Reading a nanobody interface on a bacterial helix-turn-helix regulator

The target is a helix-turn-helix transcriptional regulator from Enterobacteriaceae, a type of protein that typically binds DNA; the chain used here may be only one domain of it.

Target sequence: WTANKVARYLYISVSTLPRRLASEGVSFQSILDDVRLNNALSAIQTTVKPISEIARENGYKCPSRFTERFHNRFNITPREIRKASRE

The site combines helix surfaces with a short loop. The helices contribute a strongly basic patch, including Arg56, Arg79, Arg82, Lys83 and Arg86, with acidic Glu53 and Glu80 nearby. The loop, Thr47 to Pro50, offers a small greasy surface around Val48 and exposed backbone.

The binder is a nanobody, a single antibody domain that makes contact through three variable loops (CDR1, CDR2 and CDR3) and, here, part of its framework. Its residues are numbered sequentially along the chain.

Starting binder: QVQLVESGGGLVQAGGSLTLSCVASGRSVSSYDMGWFRQAPGKEREFVAAILRGSGNTNYADSVKGRFTISRDDAKNTVYLQMNSLKPEETAVYYCAALELNDNYPVYYEKYYWGQGTQVTVSS

In the starting model, binder Phe37 and Phe47 cover the target loop, while Glu44 pairs with target Arg56. All structures and binding outcomes here are computed by a structure prediction model, not measured. Each round tests mutations on the reference, the best design so far.

Problem: Binder Glu110, in CDR3, forms a salt bridge with target Arg82 and packs against Ile51 and Arg82. Does Glu110Asn compromise binding relative to the reference?

Solution: Yes, the predicted loss is large, and the reference stays. The model cannot place Asn110 confidently, so there are no new contacts to read. Asparagine is neutral, and losing the charge opposite Arg82 is a likely cause.

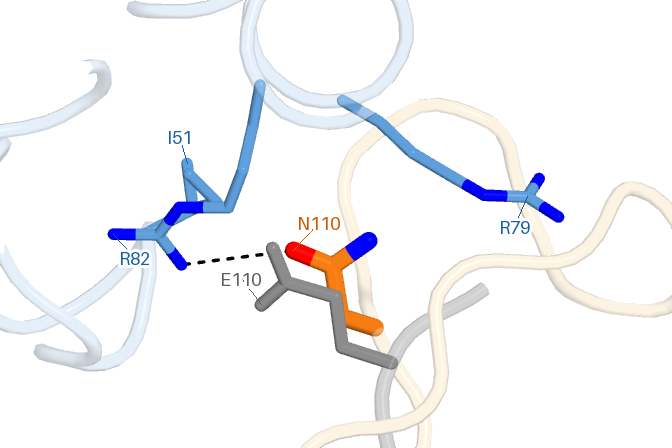
Glu110Asn, with the old side chain gray, the new one orange, and target Ile51, Arg79 and Arg82 blue. These views use one predicted model apiece and draw its polar contacts as dashes; the text follows the consensus of the predictions, so the two can differ.

Problem: Asp33 in CDR1 packs on target Val48 and Arg86 and forms a salt bridge with Arg86. Leu101 in CDR3 lies against Arg82, Lys83 and Arg86. Which better describes the Asp33Lys, Leu101Trp variant: a stronger binder than the reference, or a weaker one?

Solution: A much weaker one, by prediction, so the reference is unchanged. Neither new side chain has a reliable position. Lysine probably repels Arg86, but the pair of mutations leaves tryptophan's share unknown.

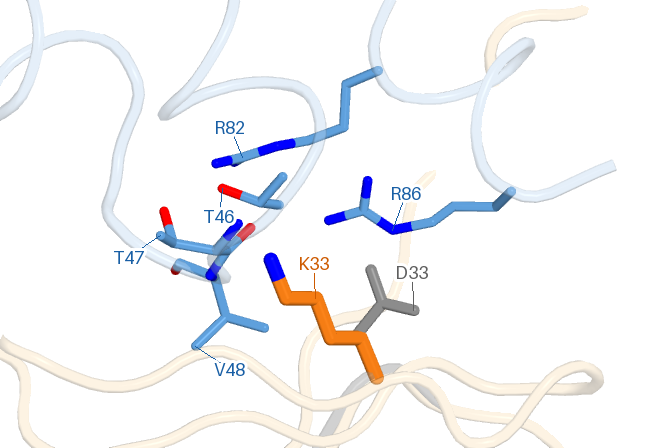
Asp33Lys laid onto the earlier pose, with target Thr46, Thr47, Val48, Arg82 and Arg86.

Problem: The same two binder positions change again, this time to an aromatic and a polar residue. Classify the effect of Asp33Tyr, Leu101Gln on interface affinity: enhancing, neutral, or detrimental?

Solution: Strongly detrimental, the model predicts, and the reference holds. The binding pose is again uncertain. Tyrosine has no negative charge to offer Arg86, which may contribute, though the two mutations cannot be separated.

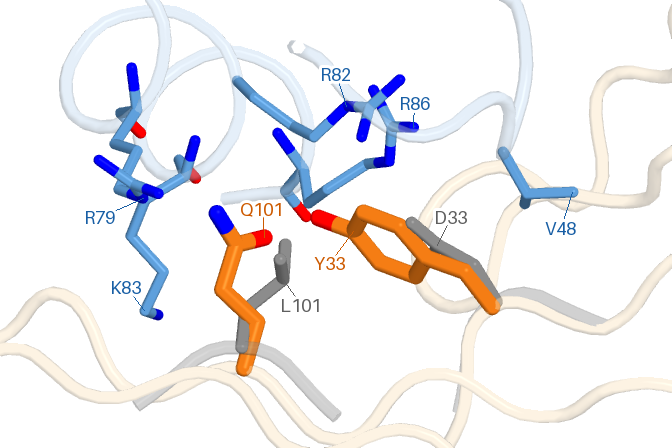
Asp33Tyr and Leu101Gln laid onto the earlier pose, with target Val48, Arg79, Arg82, Lys83 and Arg86.

Problem: Arg53 in CDR2 sits near target Lys83, a pairing of like charges, while Asp33 keeps its salt bridge with Arg86. Does Asp33Lys, Arg53Lys compromise binding relative to the reference?

Solution: Yes, severely, according to the prediction; the reference remains in place. No trustworthy contacts emerge for either lysine. Arg53Lys leaves the positive charge in place and Asp33Lys adds another, so repulsion from the basic patch is a reasonable inference.

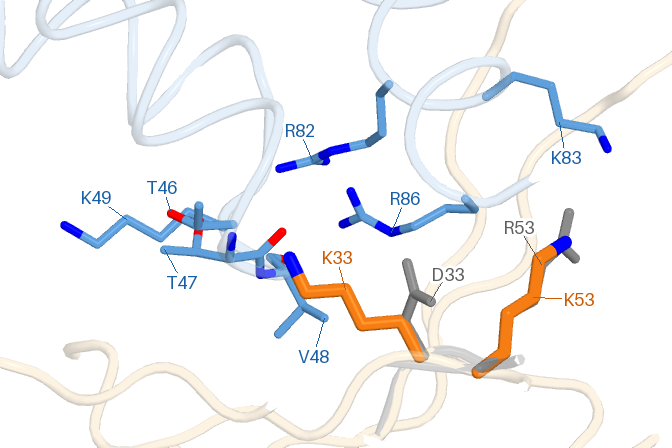
Asp33Lys and Arg53Lys laid onto the earlier pose, with target Thr46, Thr47, Val48, Lys49, Arg82, Lys83 and Arg86.

Problem: Leu52 in CDR2 packs against target Thr46 and Arg86. Which better describes the Leu52Gly variant: a stronger binder than the reference, or a weaker one?

Solution: A far weaker one is predicted, and the reference carries on. The model gives no dependable placement for the variant. Glycine has no side chain to fill leucine's space, so lost packing is the likely reason.

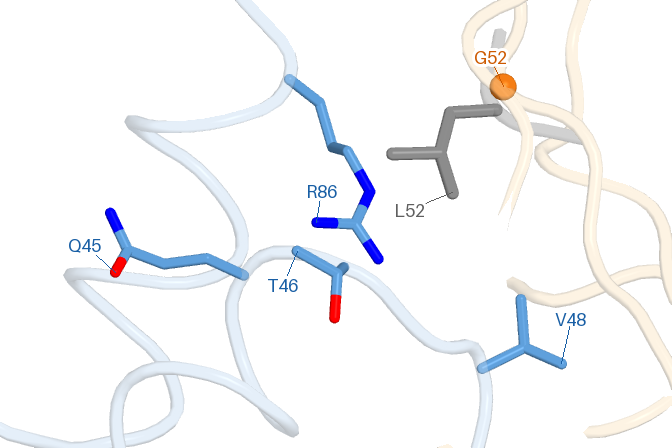
Leu52Gly laid onto the earlier pose, with target Gln45, Thr46, Val48 and Arg86.

Problem: Tyr112 in CDR3 does several jobs. Its side chain hydrogen-bonds to the backbone of target Val48 and Lys49 and to Arg82, and it packs on Val48 and Pro50. Classify the effect of Tyr112Val on interface affinity: enhancing, neutral, or detrimental?

Solution: Detrimental, with a large predicted drop; the reference is kept. Val112 has no well-defined contacts in the model. Valine's side chain cannot hydrogen-bond and is smaller than tyrosine's, so both kinds of contact probably suffer.

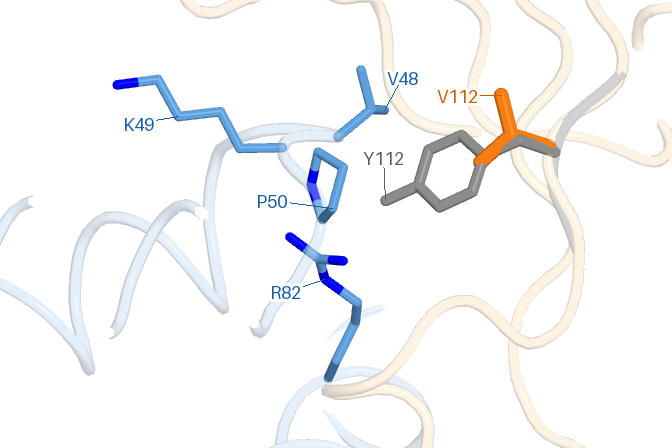
Tyr112Val laid onto the earlier pose, with target Val48, Lys49, Pro50 and Arg82.

Problem: Leu101 packs on target Arg82, Lys83 and Arg86, and Tyr108, also in CDR3, packs on Arg79 and Glu80. Does Leu101Asp, Tyr108Phe compromise binding relative to the reference?

Solution: No, predicted binding is about equal, and the reference is retained. The pose shifts. Asp101 forms salt bridges with Arg79 and Arg86, while Phe108 moves to Pro63 and Ser64. In exchange, Asp33 and Leu99 lose their packing on Val48, and Leu52 trades Arg86 for Ser85. New charge pairing may offset the lost packing.

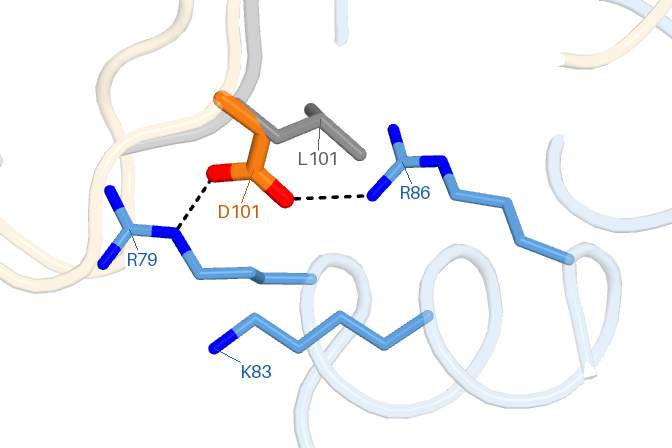
Leu101Asp, with the old binder laid onto the new pose, near target Arg79, Lys83 and Arg86.

Problem: Arg53 lies close to like-charged Lys83 on the target, and Tyr108 packs on Arg79 and Glu80. Which better describes the Arg53Ser, Tyr108Phe variant: a stronger binder than the reference, or a weaker one?

Solution: A weaker one, the model predicts, so the reference stands. Removing a like-charge neighbor might have been expected to help. With both new residues poorly resolved, the contacts do not explain the result or show which mutation matters.

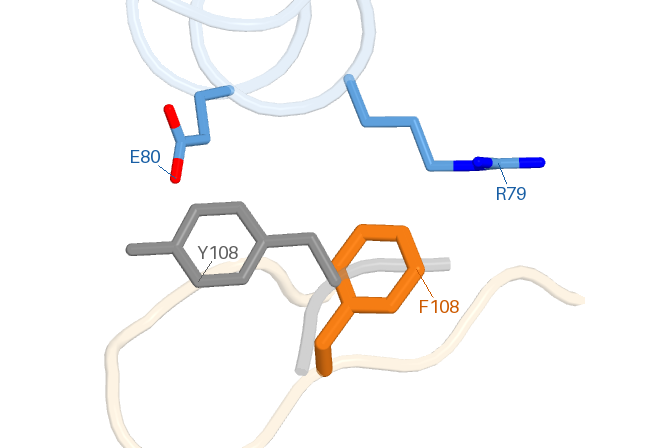
Tyr108Phe laid onto the earlier pose, with target Arg79 and Glu80.

Problem: Asp33, paired with target Arg86 and packed on Val48, now changes alone. Classify the effect of Asp33Lys on interface affinity: enhancing, neutral, or detrimental?

Solution: Detrimental, and by a wide predicted margin; the reference does not move. The model settles on no clear pose. This single mutation shows that lysine here is enough to cause a large predicted loss, plausibly because it sets positive against positive.

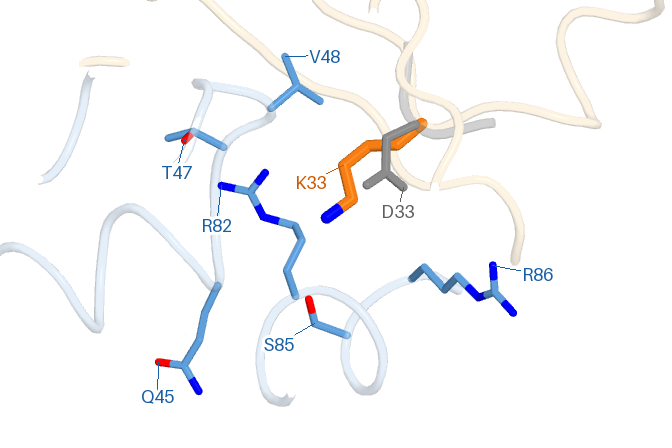
Asp33Lys, with target Gln45, Thr47, Val48, Arg82, Ser85 and Arg86.

Problem: Asparagine is close to aspartate in size but uncharged. It replaces Asp33, the partner of target Arg86, while leucine replaces Tyr108, which packs on Arg79 and Glu80. Does Asp33Asn, Tyr108Leu compromise binding relative to the reference?

Solution: Yes, predicted binding falls sharply, and the reference is untouched. Neither replacement can be located with confidence. Loss of the charge facing Arg86 fits the result, but Tyr108Leu could also contribute.

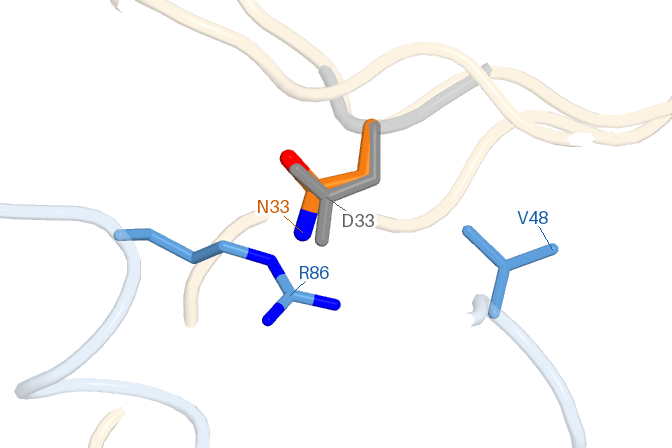
Asp33Asn laid onto the earlier pose, with target Val48 and Arg86.

Problem: Leu52 packs on target Thr46 and Arg86, and Leu101 on Arg82, Lys83 and Arg86. Which better describes the Leu52Gln, Leu101Asn variant: a stronger binder than the reference, or a weaker one?

Solution: A much weaker one is expected from the model, leaving the reference as it was. The contacts of both new residues are unclear. Two greasy side chains become polar, which probably weakens packing, although their effects remain entangled.

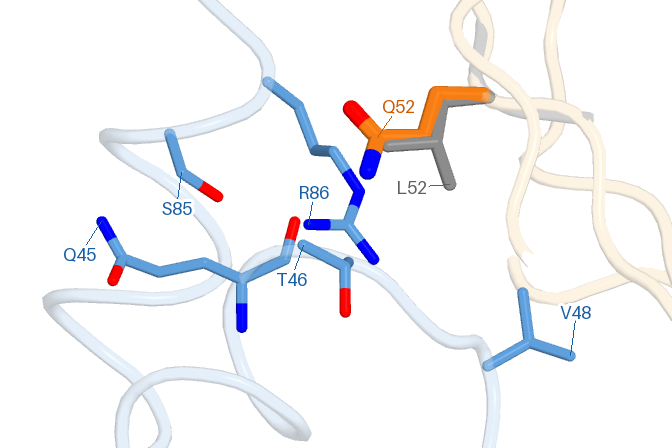
Leu52Gln laid onto the earlier pose, with target Gln45, Thr46, Val48, Ser85 and Arg86.

Problem: The same two leucines change once more, one to a larger aromatic residue and the other to a smaller greasy one. Classify the effect of Leu52Tyr, Leu101Val on interface affinity: enhancing, neutral, or detrimental?

Solution: Strongly detrimental by prediction; the reference persists. The model finds no convincing arrangement. Tyrosine's bulk may not fit where leucine sat, but the shorter Val101 could also be at fault.

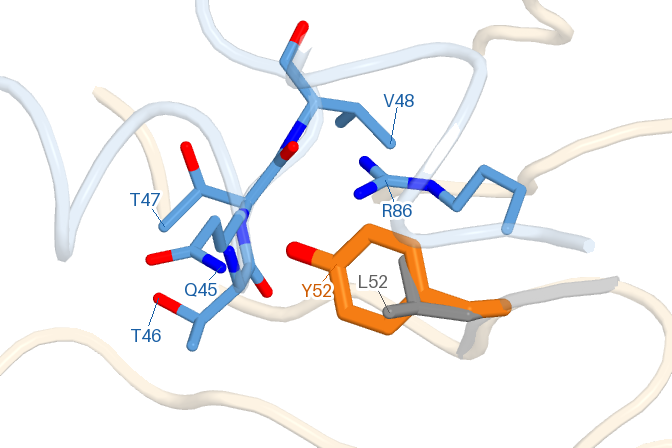
Leu52Tyr laid onto the earlier pose, with target Gln45, Thr46, Thr47, Val48 and Arg86.

Problem: Asn59 in CDR2 packs on target Thr46 without a hydrogen bond. Does Asn59Ser compromise binding relative to the reference?

Solution: No, it is a predicted improvement, and Asn59Ser becomes part of the new reference. Ser59 still packs on Thr46, and its side chain now hydrogen-bonds to that residue's backbone. This small polar group probably suits the spot better.

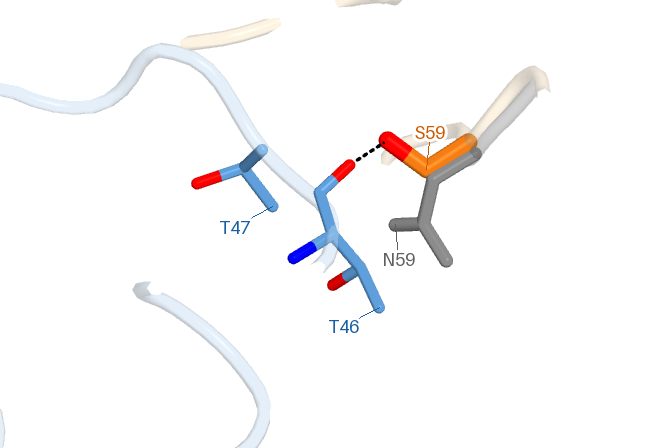
Asn59Ser, with target Thr46 and Thr47.

Problem: Glutamate keeps aspartate's negative charge but is longer. At position 33, the existing Asp pairs with target Arg86 and packs on Val48. Which better describes the Asp33Glu variant: a stronger binder than the reference, or a weaker one?

Solution: A far weaker one, the model predicts, so the reference with Ser59 continues. Glu33 has no confident placement. Charge alone is evidently not enough in the model; the extra length may fit poorly.

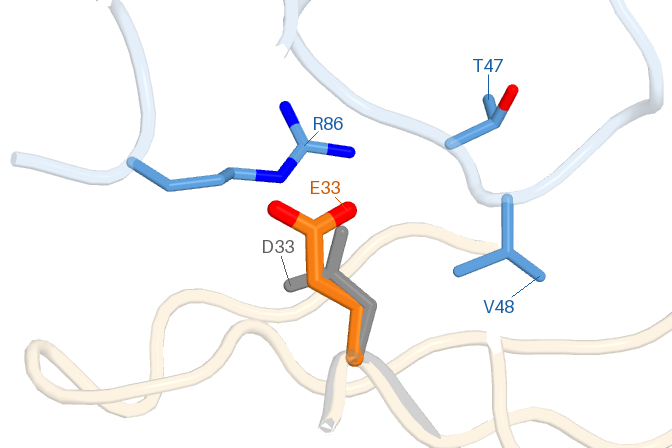
Asp33Glu laid onto the earlier pose, with target Thr47, Val48 and Arg86.

Problem: In the current reference, Asn102 in CDR3 has no steady target contact, and nearby Tyr108 packs on Glu80. Classify the effect of Asn102Ser, Tyr108Val on interface affinity: enhancing, neutral, or detrimental?

Solution: Enhancing, by prediction, and both mutations enter the reference. Val108 packs on Arg79, Glu80 and Lys83, while Ser102 only grazes Lys83. Glu110 gives up its packing on Ile51 and Arg82. The compact valine may sit more closely against the helix, though the gain belongs to the pair.

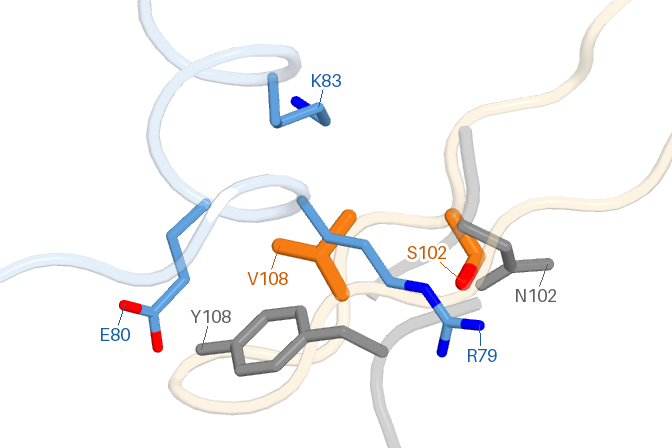
Tyr108Val and Asn102Ser, with target Arg79, Glu80 and Lys83.

Problem: Gly35 in CDR1 makes only slight contact with target Val48, and Arg53 lies near like-charged Lys83. Does Gly35Tyr, Arg53Trp compromise binding relative to the reference?

Solution: Yes, the predicted loss is large, and the reference is not replaced. Neither aromatic residue is placed reliably. Both mutations add bulk to the side chain or ring system, so crowding is possible, but the model does not reveal which one does the damage.

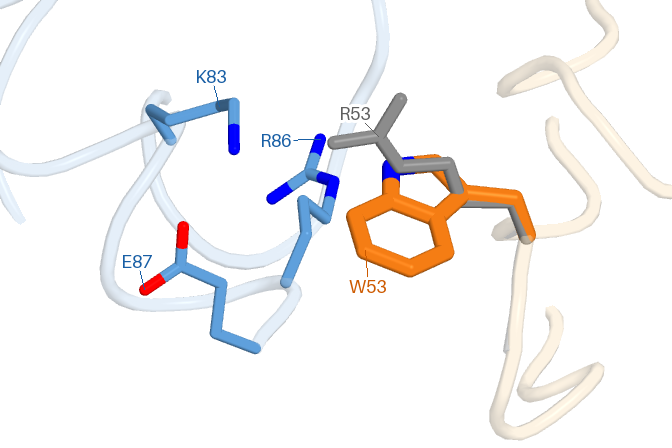
Arg53Trp laid onto the earlier pose, with target Lys83, Arg86 and Glu87.

Problem: Tyr32 in CDR1 has no steady target contact. Asp103 in CDR3 packs on and forms a salt bridge with target Lys83. Which better describes the Tyr32Leu, Asp103Glu variant: a stronger binder than the reference, or a weaker one?

Solution: A stronger one, the model predicts, and both mutations are carried forward. Surprisingly, Glu103 makes only glancing contact with Lys83, and Leu32 still has no steady contact. The backbone of Ser102 now hydrogen-bonds to Lys83, which may partly make up for the lost salt bridge. The contacts do not fully explain the gain.

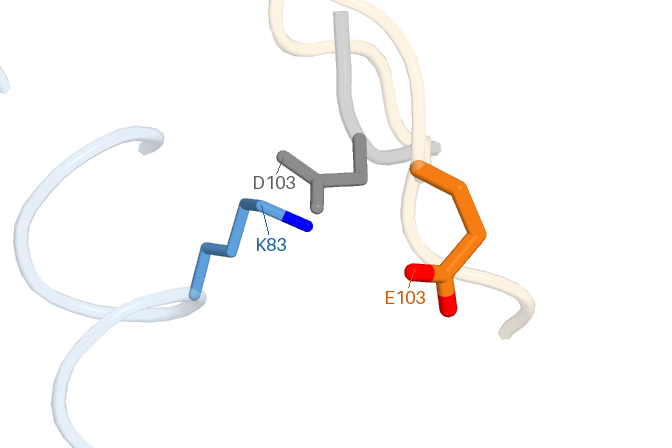
Asp103Glu, with target Lys83.

The overall best is this last variant, which combines Tyr32Leu, Asn59Ser, Asn102Ser, Asp103Glu and Tyr108Val. It is predicted to bind far more strongly than the starting design, with moderate confidence in its interface.

Final binder: QVQLVESGGGLVQAGGSLTLSCVASGRSVSSLDMGWFRQAPGKEREFVAAILRGSGNTSYADSVKGRFTISRDDAKNTVYLQMNSLKPEETAVYYCAALELSENYPVVYEKYYWGQGTQVTVSS

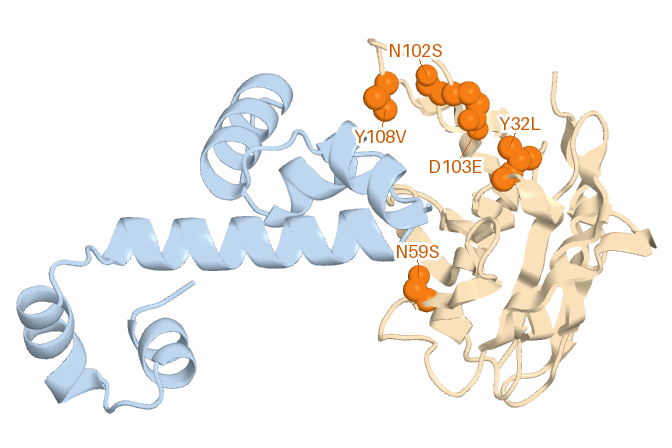
The whole final complex, with the target pale blue, the binder pale orange, and the side chains that differ from the start shown as orange spheres.

What does this target want from a binder? The predictions favor a short acidic side chain at position 33, facing Arg86: lysine and glutamate each fail alone, and tyrosine and asparagine fail in combinations. They also favor acidic Glu110 opposite Arg82 and Tyr112 at the Val48–Pro50 loop, where it combines packing with hydrogen bonds.

At position 52, leucine is favored against Thr46 and Arg86. Glycine fails alone, while glutamine and tyrosine fail only alongside changes at 101. Leucine also serves well at 101, but aspartate is tolerated there in a shifted pose with Phe108. At position 59, a small hydrogen-bonding serine suits the Thr46 backbone.

Near Lys83, the best model uses compact Val108 and the Ser102 backbone, though those gains came from paired mutations. The clearest thing to avoid is placing positive charge at 33, against the basic patch. Replacing Arg53 brought no gain in any combination tried, but its own role remains unresolved.